# Editing a nanobody against LpqH

The target is lipoprotein LpqH from Mycobacterium tuberculosis: MDSGPKVVIDGKDQNVTGSVVCTTAAGNVNIAIGGAATGIAAVLTDGNPPEVKSVGLGNVNGVTLGYTSGTGQGNASATKDGSHYKITGTATGVDMANPMSPVNKSFEIEVTCSTKLAAALEHHHHHH

The starting nanobody, numbered sequentially like the target, is: QVQLQESGGGLVQPGGSLRLSCIASGRASSLLPAGWFRQVPGKERTFVSGINLNGGTTYYVNSVKGRFTISRDRAKNTVYLQMNSLKPEDTAVYYCAAFSDFDFAFYWGQGTQVTVSS

Predicted complex (target, then binder):
């Protein structure tokens, strides 16, 4: 059965369950993990190897964590094998217990994209 | 993608007052944690005061409590630092900072000099 996505932050499995939705559009792959409530998502280029444009890890113990390329803060890389993606790096956030102090945490995301939603949405726009 | 601009620094006598302003522009969806830091030449920037986005909870380093007040005008996307009862040890470059949850990065202003001297 579906093993679900793997999301690890600072070596600690986040035990994320639920759907993985992948959408390909405009040269990017957009990956959403566990529905809107998690806030976990990634944007990659659709090449091979993919390049990571952004990663959101949601809110972890009151800290909003993520990565965006080009900021000079954090890092991320990705690999692709068929529809399987692995994304690793260092995310940045802020710790409100030590105000305006940067927080850096390692992360790993492994997901399988079972359907490319952009192509599916184009086929759904009134049949096919 | 966020630009921060400070203003309001200057030269003031001990016991005097100044009000610093920090205006945010660019792709900030909201002012998440924002605050003021200061830097004396040869030392690292240190926290002065901060304000949370939604609840407006404020934070102060002990040395400025009772003298400095941070506030926010959400309509103008501006954070203020009212500095009263200024002392020579408050002399520093004051920087505004904010964290953007759009791109997960800290942004800093250019700094404004505050000099407290007779």
């Amino acid at each position: 059965m579906d093993s679900g996505p793997k999301v690890v932050i600072d070596g600690k499995d986040q035990n994320v369950t639920g759907s993985v939705v992948c959408t390909t559009a405009a040269g990017n792959v957009n990956i959403a993990i566990g529905g809107a409530a998690t806030g976990i998502a990634a944007v990659l280029t659709d090449g091979n190897p993919p390049e990571v444009k952004s990663v959101g890890l949601g809110n972890v113990n009151g800290v909003t964590l993520g990565y965006t390329s080009g900021t000079g803060q954090g890092n991320a890389s990705a690999t692709k094998d068929g529809s399987h993606y692995k994304i690793t790096g260092t995310a940045t956030g802020v710790d409100m217990a030590n105000p305006m102090s940067p927080v850096n945490k390692s992360f790993e995301i492994e997901v399988t994209c079972s359907t490319k939603l952009a192509a599916a949405l184009e086929h759904h726009h009134h049949h096919h | 993608q966020v630009q921060l601009q400070e203003s309001g620094g200057g030269l003031v006598q001990p016991g005097g007052s100044l009000r610093l302003s920090c205006i945010a522009s660019g792709r900030a969806s909201s002012l998440l944690p924002a605050g003021w830091f200061r830097q004396v030449p040869g030392k690292e920037r240190t926290f002065v005061s901060g304000i949370n986005l939604n609840g407006g909870t404020t934070y102060y380093v002990n040395s400025v409590k009772g003298r400095f007040t941070i506030s926010r005008d959400r309509a103008k996307n501006t954070v203020y630092l009212q500095m009263n009862s200024l002392k020579p040890e408050d002399t520093a470059v004051y920087y505004c900072a904010a964290f953007s949850d759009f791109d997960f990065a800290f942004y800093w202003g250019q700094g404004t000099q505050v000099t407290v001297s007779s």

All structures and outcomes here are computed predictions rather than measurements.

## 1. Ala98 to Ser

The binder's Ala98, in CDR3, only grazes the target's Met100. Does an edit to Ser hurt predicted binding?

No, it is essentially unchanged. Serine makes the same glancing contact, so its hydroxyl seems to matter little. The starting design remains the running best.

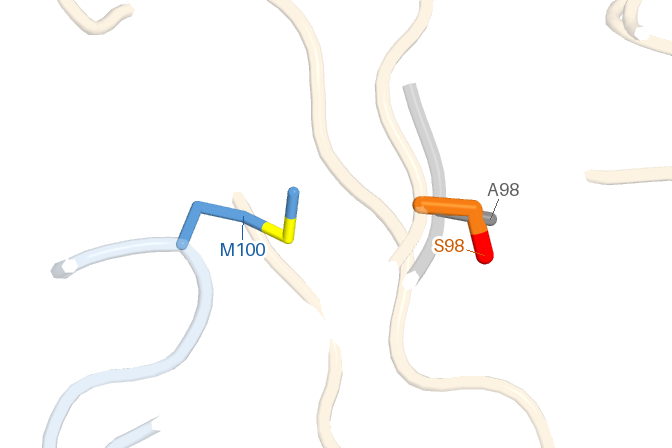
Ala98 to Ser beside the target's Met100, with the old side chain gray, the new one orange and target residues blue. The close-ups each come from a single predicted structure, whose polar contacts are dashed; the text follows the consensus of the predictions, so the two can differ.

## 2. Ala105 to Asn

Also in CDR3, Ala105 rests against the target's Thr71. Does Asn here disrupt the modelled association?

Yes, and the edit is dropped. The candidate has no reliable pose to inspect, but a larger, polar side chain may fit poorly where a methyl group sat.

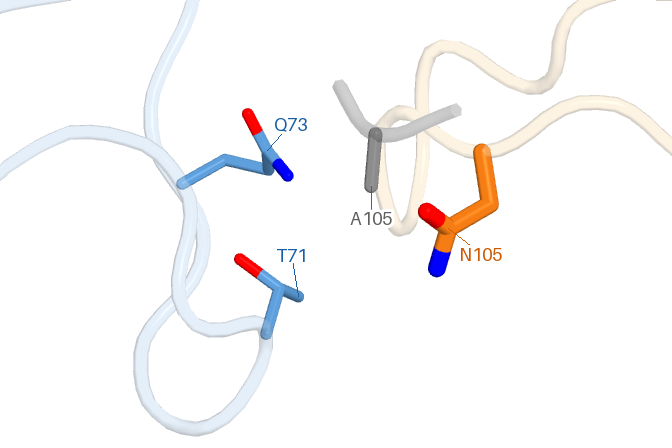
Ala105 to Asn, with the target's Thr71 and Gln73.

## 3. Tyr59 to Leu

In CDR2, Tyr59 lies against the target's Met96 and Pro99. Is the Leu candidate expected to bind worse?

No, about equally, so the running best stays. Leucine only brushes Pro99, while the binder's Phe106 gains contact with the target's Thr92. The ring at 59 appears dispensable.

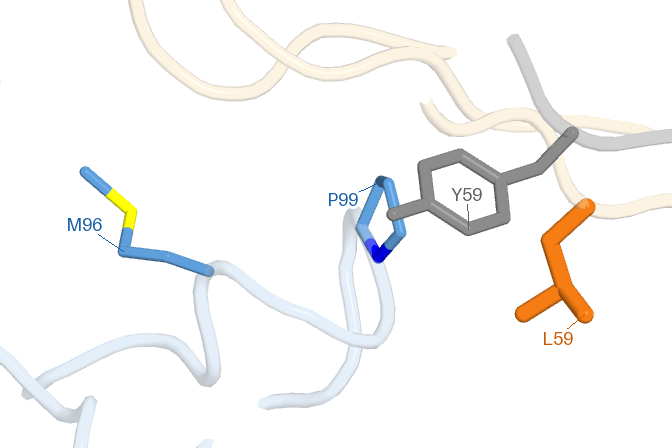
Tyr59 to Leu, with the target's Met96 and Pro99.

## 4. Phe104 to Ser

The CDR3 residue Phe104 covers the target's strand residues Gly56, Leu65, Gly66 and Tyr67. What is the predicted consequence of Ser here?

Reduced binding, and the edit is set aside. No dependable pose emerges. Glycines leave a strand's backbone exposed as a flat surface for a ring, which serine is probably too small to cover.

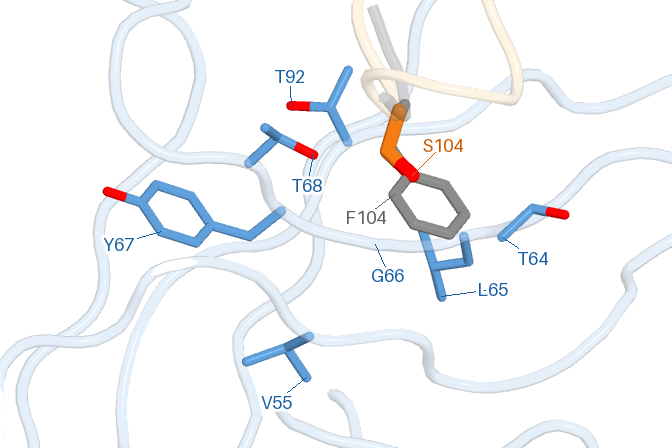
Phe104 to Ser, with target residues including Leu65, Gly66 and Tyr67.

## 5. Phe99 to Tyr and Ala105 to Arg

In CDR3, Phe99 sits on the target's Thr92, Gly93 and Val94, and Ala105 meets its Thr71. True or false: with Tyr99 and Arg105, the nanobody is predicted to bind less tightly than the running best.

True, far less tightly, and neither edit is kept. The pose is uncertain and the blame cannot be divided. Crowding by arginine would fit the earlier Asn105 result, but tyrosine's hydroxyl could also be costly.

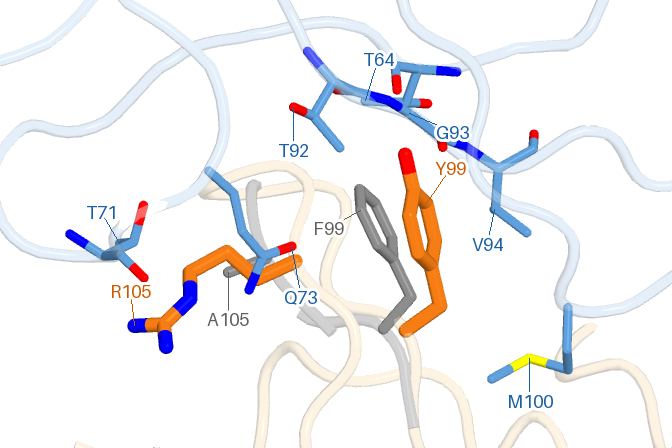
Phe99 to Tyr and Ala105 to Arg, laid onto the earlier pose, with target residues including Thr71, Thr92, Gly93 and Val94.

## 6. Phe106 to Asp

Phe106, in CDR3, nestles against the target's Val94, Met100 and Pro102, and its backbone hydrogen-bonds to the target's Gln73. Is the Asp candidate a poorer predicted binder?

Yes, far poorer, and it is discarded. It cannot be placed with confidence. Replacing a broad ring with a short, charged group likely leaves this nonpolar patch without a partner.

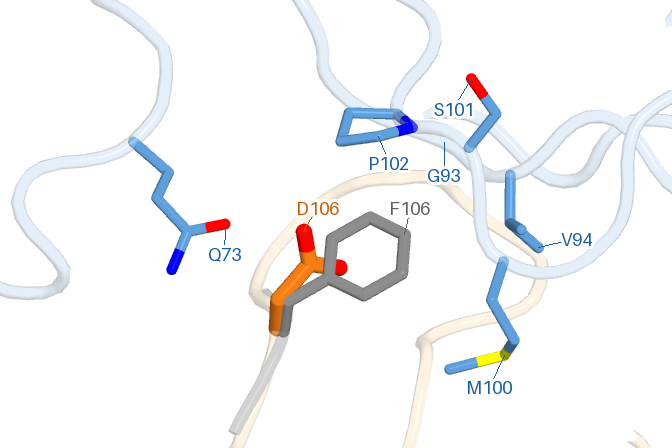
Phe106 to Asp, laid onto the earlier pose, with target residues including Gln73, Val94, Met100 and Pro102.

## 7. Asn52 to Asp and Phe104 to Tyr

Asn52, in CDR2, touches the target's Met96, while Phe104 spans its Gly56 and Leu65 through Tyr67. Do Asp52 and Tyr104 together hurt predicted binding?

No, they help, and both enter the new running best. Asp52 only skims Met96, and Tyr104 covers the same residues as phenylalanine. These contacts do not explain the gain, and neither edit can be credited alone.

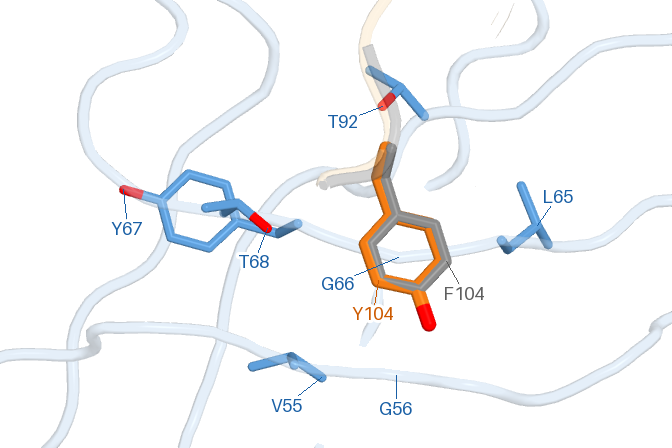
Phe104 to Tyr, with target residues including Gly56, Leu65, Gly66 and Tyr67.

## 8. Phe106 to Trp

Phe106 meets the target's Val94, Met100 and Pro102, with a backbone hydrogen bond to its Gln73. Does Trp disrupt the modelled association?

No, it promotes it, and this candidate becomes the running best. Tryptophan keeps those contacts and adds a hydrogen bond to the backbone of the target's Gly93. Its ring NH, which phenylalanine lacks, plausibly explains the gain. Elsewhere, the binder's Pro33 picks up the target's Val94, Pro99 and Met100, while the binder's Phe47 and Tyr59 lose some contact.

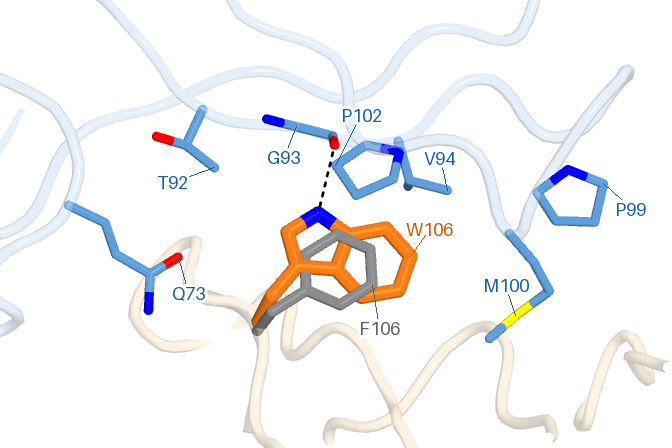
Phe106 to Trp, with target residues including Gln73, Gly93, Val94 and Pro102.

## 9. Gly35 to Met

Gly35, in CDR1, lies just within reach of the target's Met100. Is the Met candidate expected to bind worse?

Yes, so the glycine stays. Methionine reaches the target's Met96 and Pro99, but the binder's Pro33 loses Pro99, and both Pro33 and Trp106 lose the target's Met100. The added bulk seems to displace useful packing around this target loop.

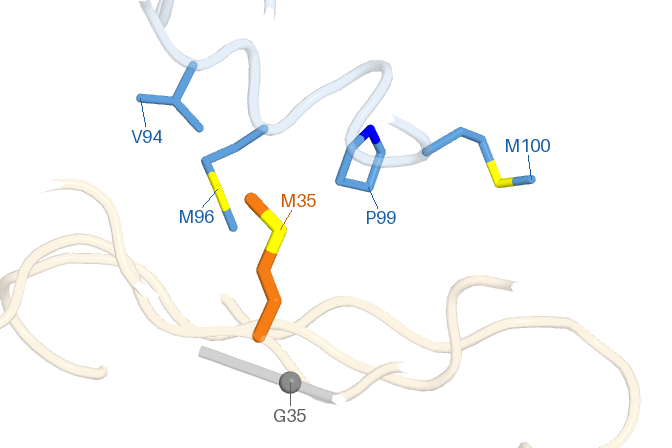
Gly35 to Met, with the target's Val94, Met96, Pro99 and Met100.

## 10. Gly35 to Met and Tyr104 to Phe

Gly35 grazes the target's Met100, and Tyr104 covers its Gly56 and Leu65 through Tyr67. What is predicted for Met35 combined with Phe104?

Reduced binding, and neither edit is carried forward. Phe104 keeps the strand contacts and Met35 touches the target's Pro99, but the binder's Pro33 and Trp106 suffer the same losses as before. Methionine alone is already unfavorable, so this says little about Phe versus Tyr.

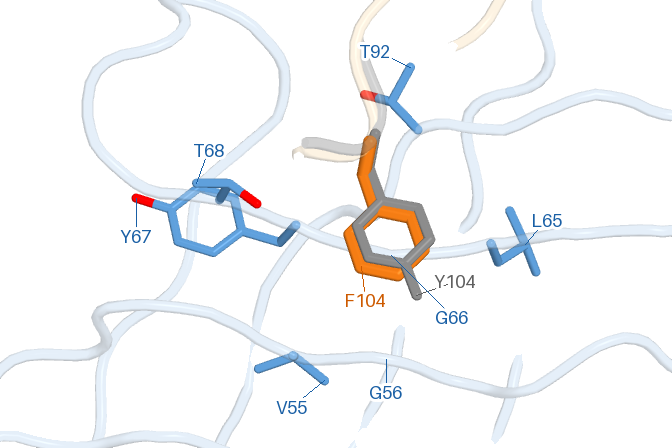
Tyr104 to Phe, with target residues including Gly56, Leu65, Gly66 and Tyr67.

## 11. Pro33 to Ala

Pro33, in CDR1, contacts the target's Val94, Met96, Pro99 and Met100. True or false: the Ala candidate is predicted to bind less tightly than the running best.

False; it is predicted to bind more tightly and takes over as the running best. Alanine keeps Met96 and Met100 while its neighbors rearrange. The binder's framework residue Phe37 trades the target's Met100 for Pro102, and Phe47 regains the target's Pro99. The binder's Tyr59 shifts from Pro99 to Met100, which Trp106 releases. A smaller, less rigid residue may let the target loop settle more comfortably.

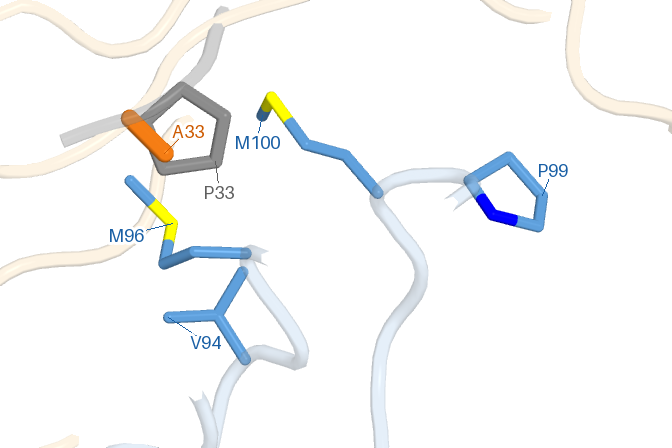
Pro33 to Ala, with the target's Val94, Met96, Pro99 and Met100.

## 12. Tyr104 to Ile

Tyr104 lies across the target's Gly56, Leu65, Gly66 and Tyr67. Is the Ile candidate a poorer predicted binder?

Yes, by a wide margin, so tyrosine stays. No trustworthy pose results. Isoleucine is hydrophobic but branched, and together with the serine result this suggests that the site needs a flat aromatic ring.

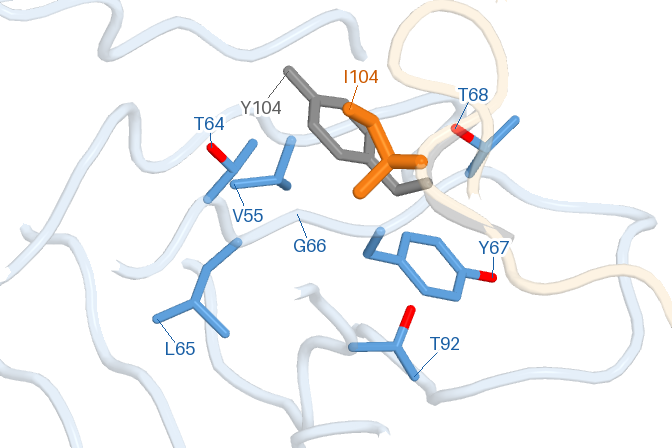
Tyr104 to Ile, with target residues including Leu65, Gly66 and Tyr67.

## 13. Leu32 to Val

In CDR1, Leu32 leans on the target's Thr64. Does Val hurt predicted binding?

No, it is much the same, and the running best stands. Valine gives up Thr64 and lightly touches the target's Met96. In CDR3, Phe102 gains a backbone hydrogen bond to the target's Thr68, while Asp103 loses its packing against the target's Thr68 and Thr71. These shifts may offset each other.

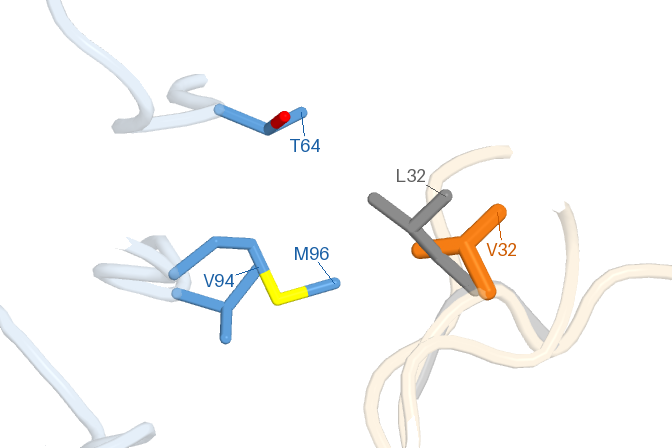
Leu32 to Val, with the target's Thr64, Val94 and Met96.

## 14. Ile51 to Thr

Ile51, in CDR2, makes only slight contact with the target's Met100. Does Thr disrupt the modelled association?

Yes, and isoleucine is retained. Threonine brushes the target's Pro99 instead. The binder's Ala33 and Tyr59 lose Met100 and its Phe47 loses Pro99, although Phe37 and Tyr59 regain earlier partners. The effect is probably indirect: position 51 usually faces a nanobody's core, where a smaller, polar residue may support CDR2 less well.

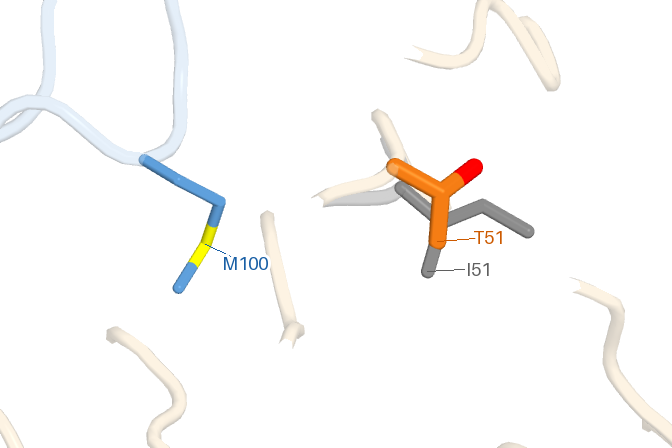
Ile51 to Thr, with the target's Met100.

## 15. Tyr59 to Gln

Tyr59 now hydrogen-bonds to the backbone of the target's Met96 and rests against its Met100. Is the Gln candidate expected to bind worse?

No, about equally, which leaves the running best in place. Glutamine merely skirts the target's Ala97, Asn98 and Pro99. As with leucine, losing tyrosine's contacts costs little, suggesting that this position is peripheral.

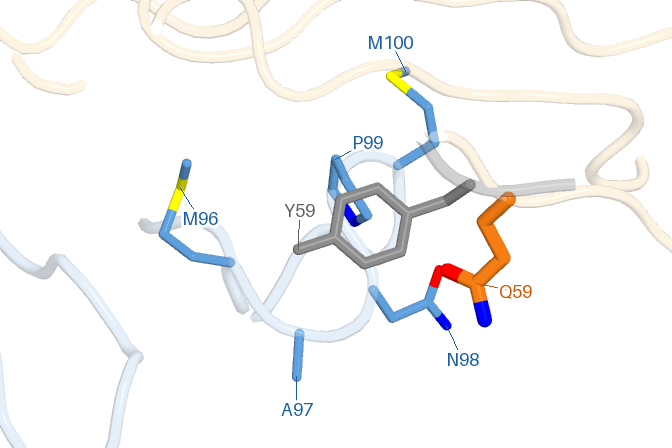
Tyr59 to Gln, with the target's Met96 through Met100.

## 16. Trp106 to Leu

Trp106 sits against the target's Val94, Ser101 and Pro102 and hydrogen-bonds to its Gln73 and Gly93. What is the predicted consequence of Leu here?

Greatly reduced binding, so tryptophan stays. Leucine keeps the backbone bond to Gln73 and the Pro102 contact but loses Gly93, Val94 and Ser101. New contacts from the binder's Tyr104 to the target's Thr64 and Thr92 do not compensate. Like aspartate, leucine probably lacks the breadth this patch needs.

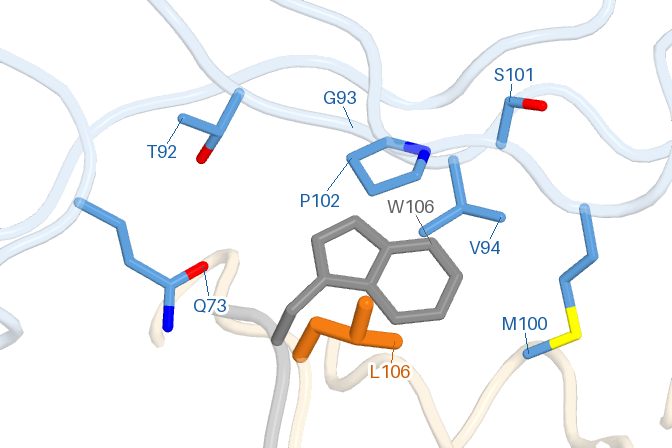
Trp106 to Leu, with target residues including Gln73, Gly93, Val94 and Pro102.

## What the predictions favor

The best design overall is candidate 11, carrying Pro33 to Ala, Asn52 to Asp, Phe104 to Tyr and Phe106 to Trp. It is predicted to bind far better than the start, with a confidently modelled interface.

Its sequence is: QVQLQESGGGLVQPGGSLRLSCIASGRASSLLAAGWFRQVPGKERTFVSGIDLNGGTTYYVNSVKGRFTISRDRAKNTVYLQMNSLKPEDTAVYYCAAFSDFDYAWYWGQGTQVTVSS

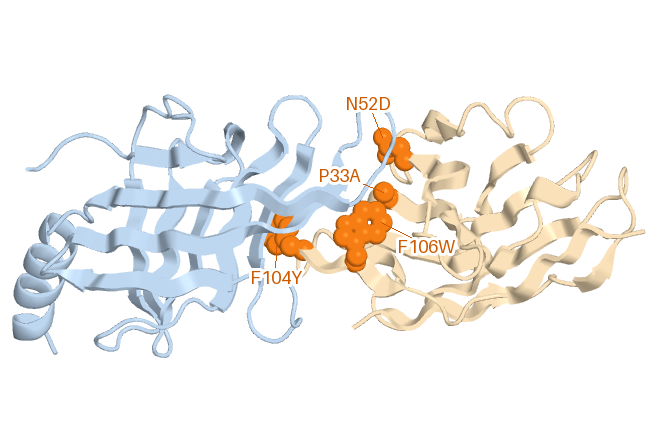
The whole final complex, with the target pale blue, the binder pale orange and side chains that differ from the start as orange spheres.

The predictions favor aromatic rings in CDR3. Binder position 104 wants Tyr or Phe over the target's Gly56 and Leu65 through Tyr67. Position 106 does best with Trp, which meets the target's Val94 and Pro102 and bonds to its Gly93 backbone. Phe99 covers the target's Thr92 through Val94, and the backbones of Asp103 and Trp106 bond to its Thr68 and Gln73, though Phe99 is never edited alone and Asp103 is untested.

Small side chains suit the binder's close approaches: Ala105 beside the target's Thr71, and Ala33 and Gly35 near its Met96 to Met100 loop, which the framework's Phe47 also touches. Binder positions 32, 59 and 98 tolerate the edits tried. The predictions argue against nonaromatic residues at 104 or 106, added bulk at 35 or 105, and trading the hydrophobic Ile51 for polar threonine.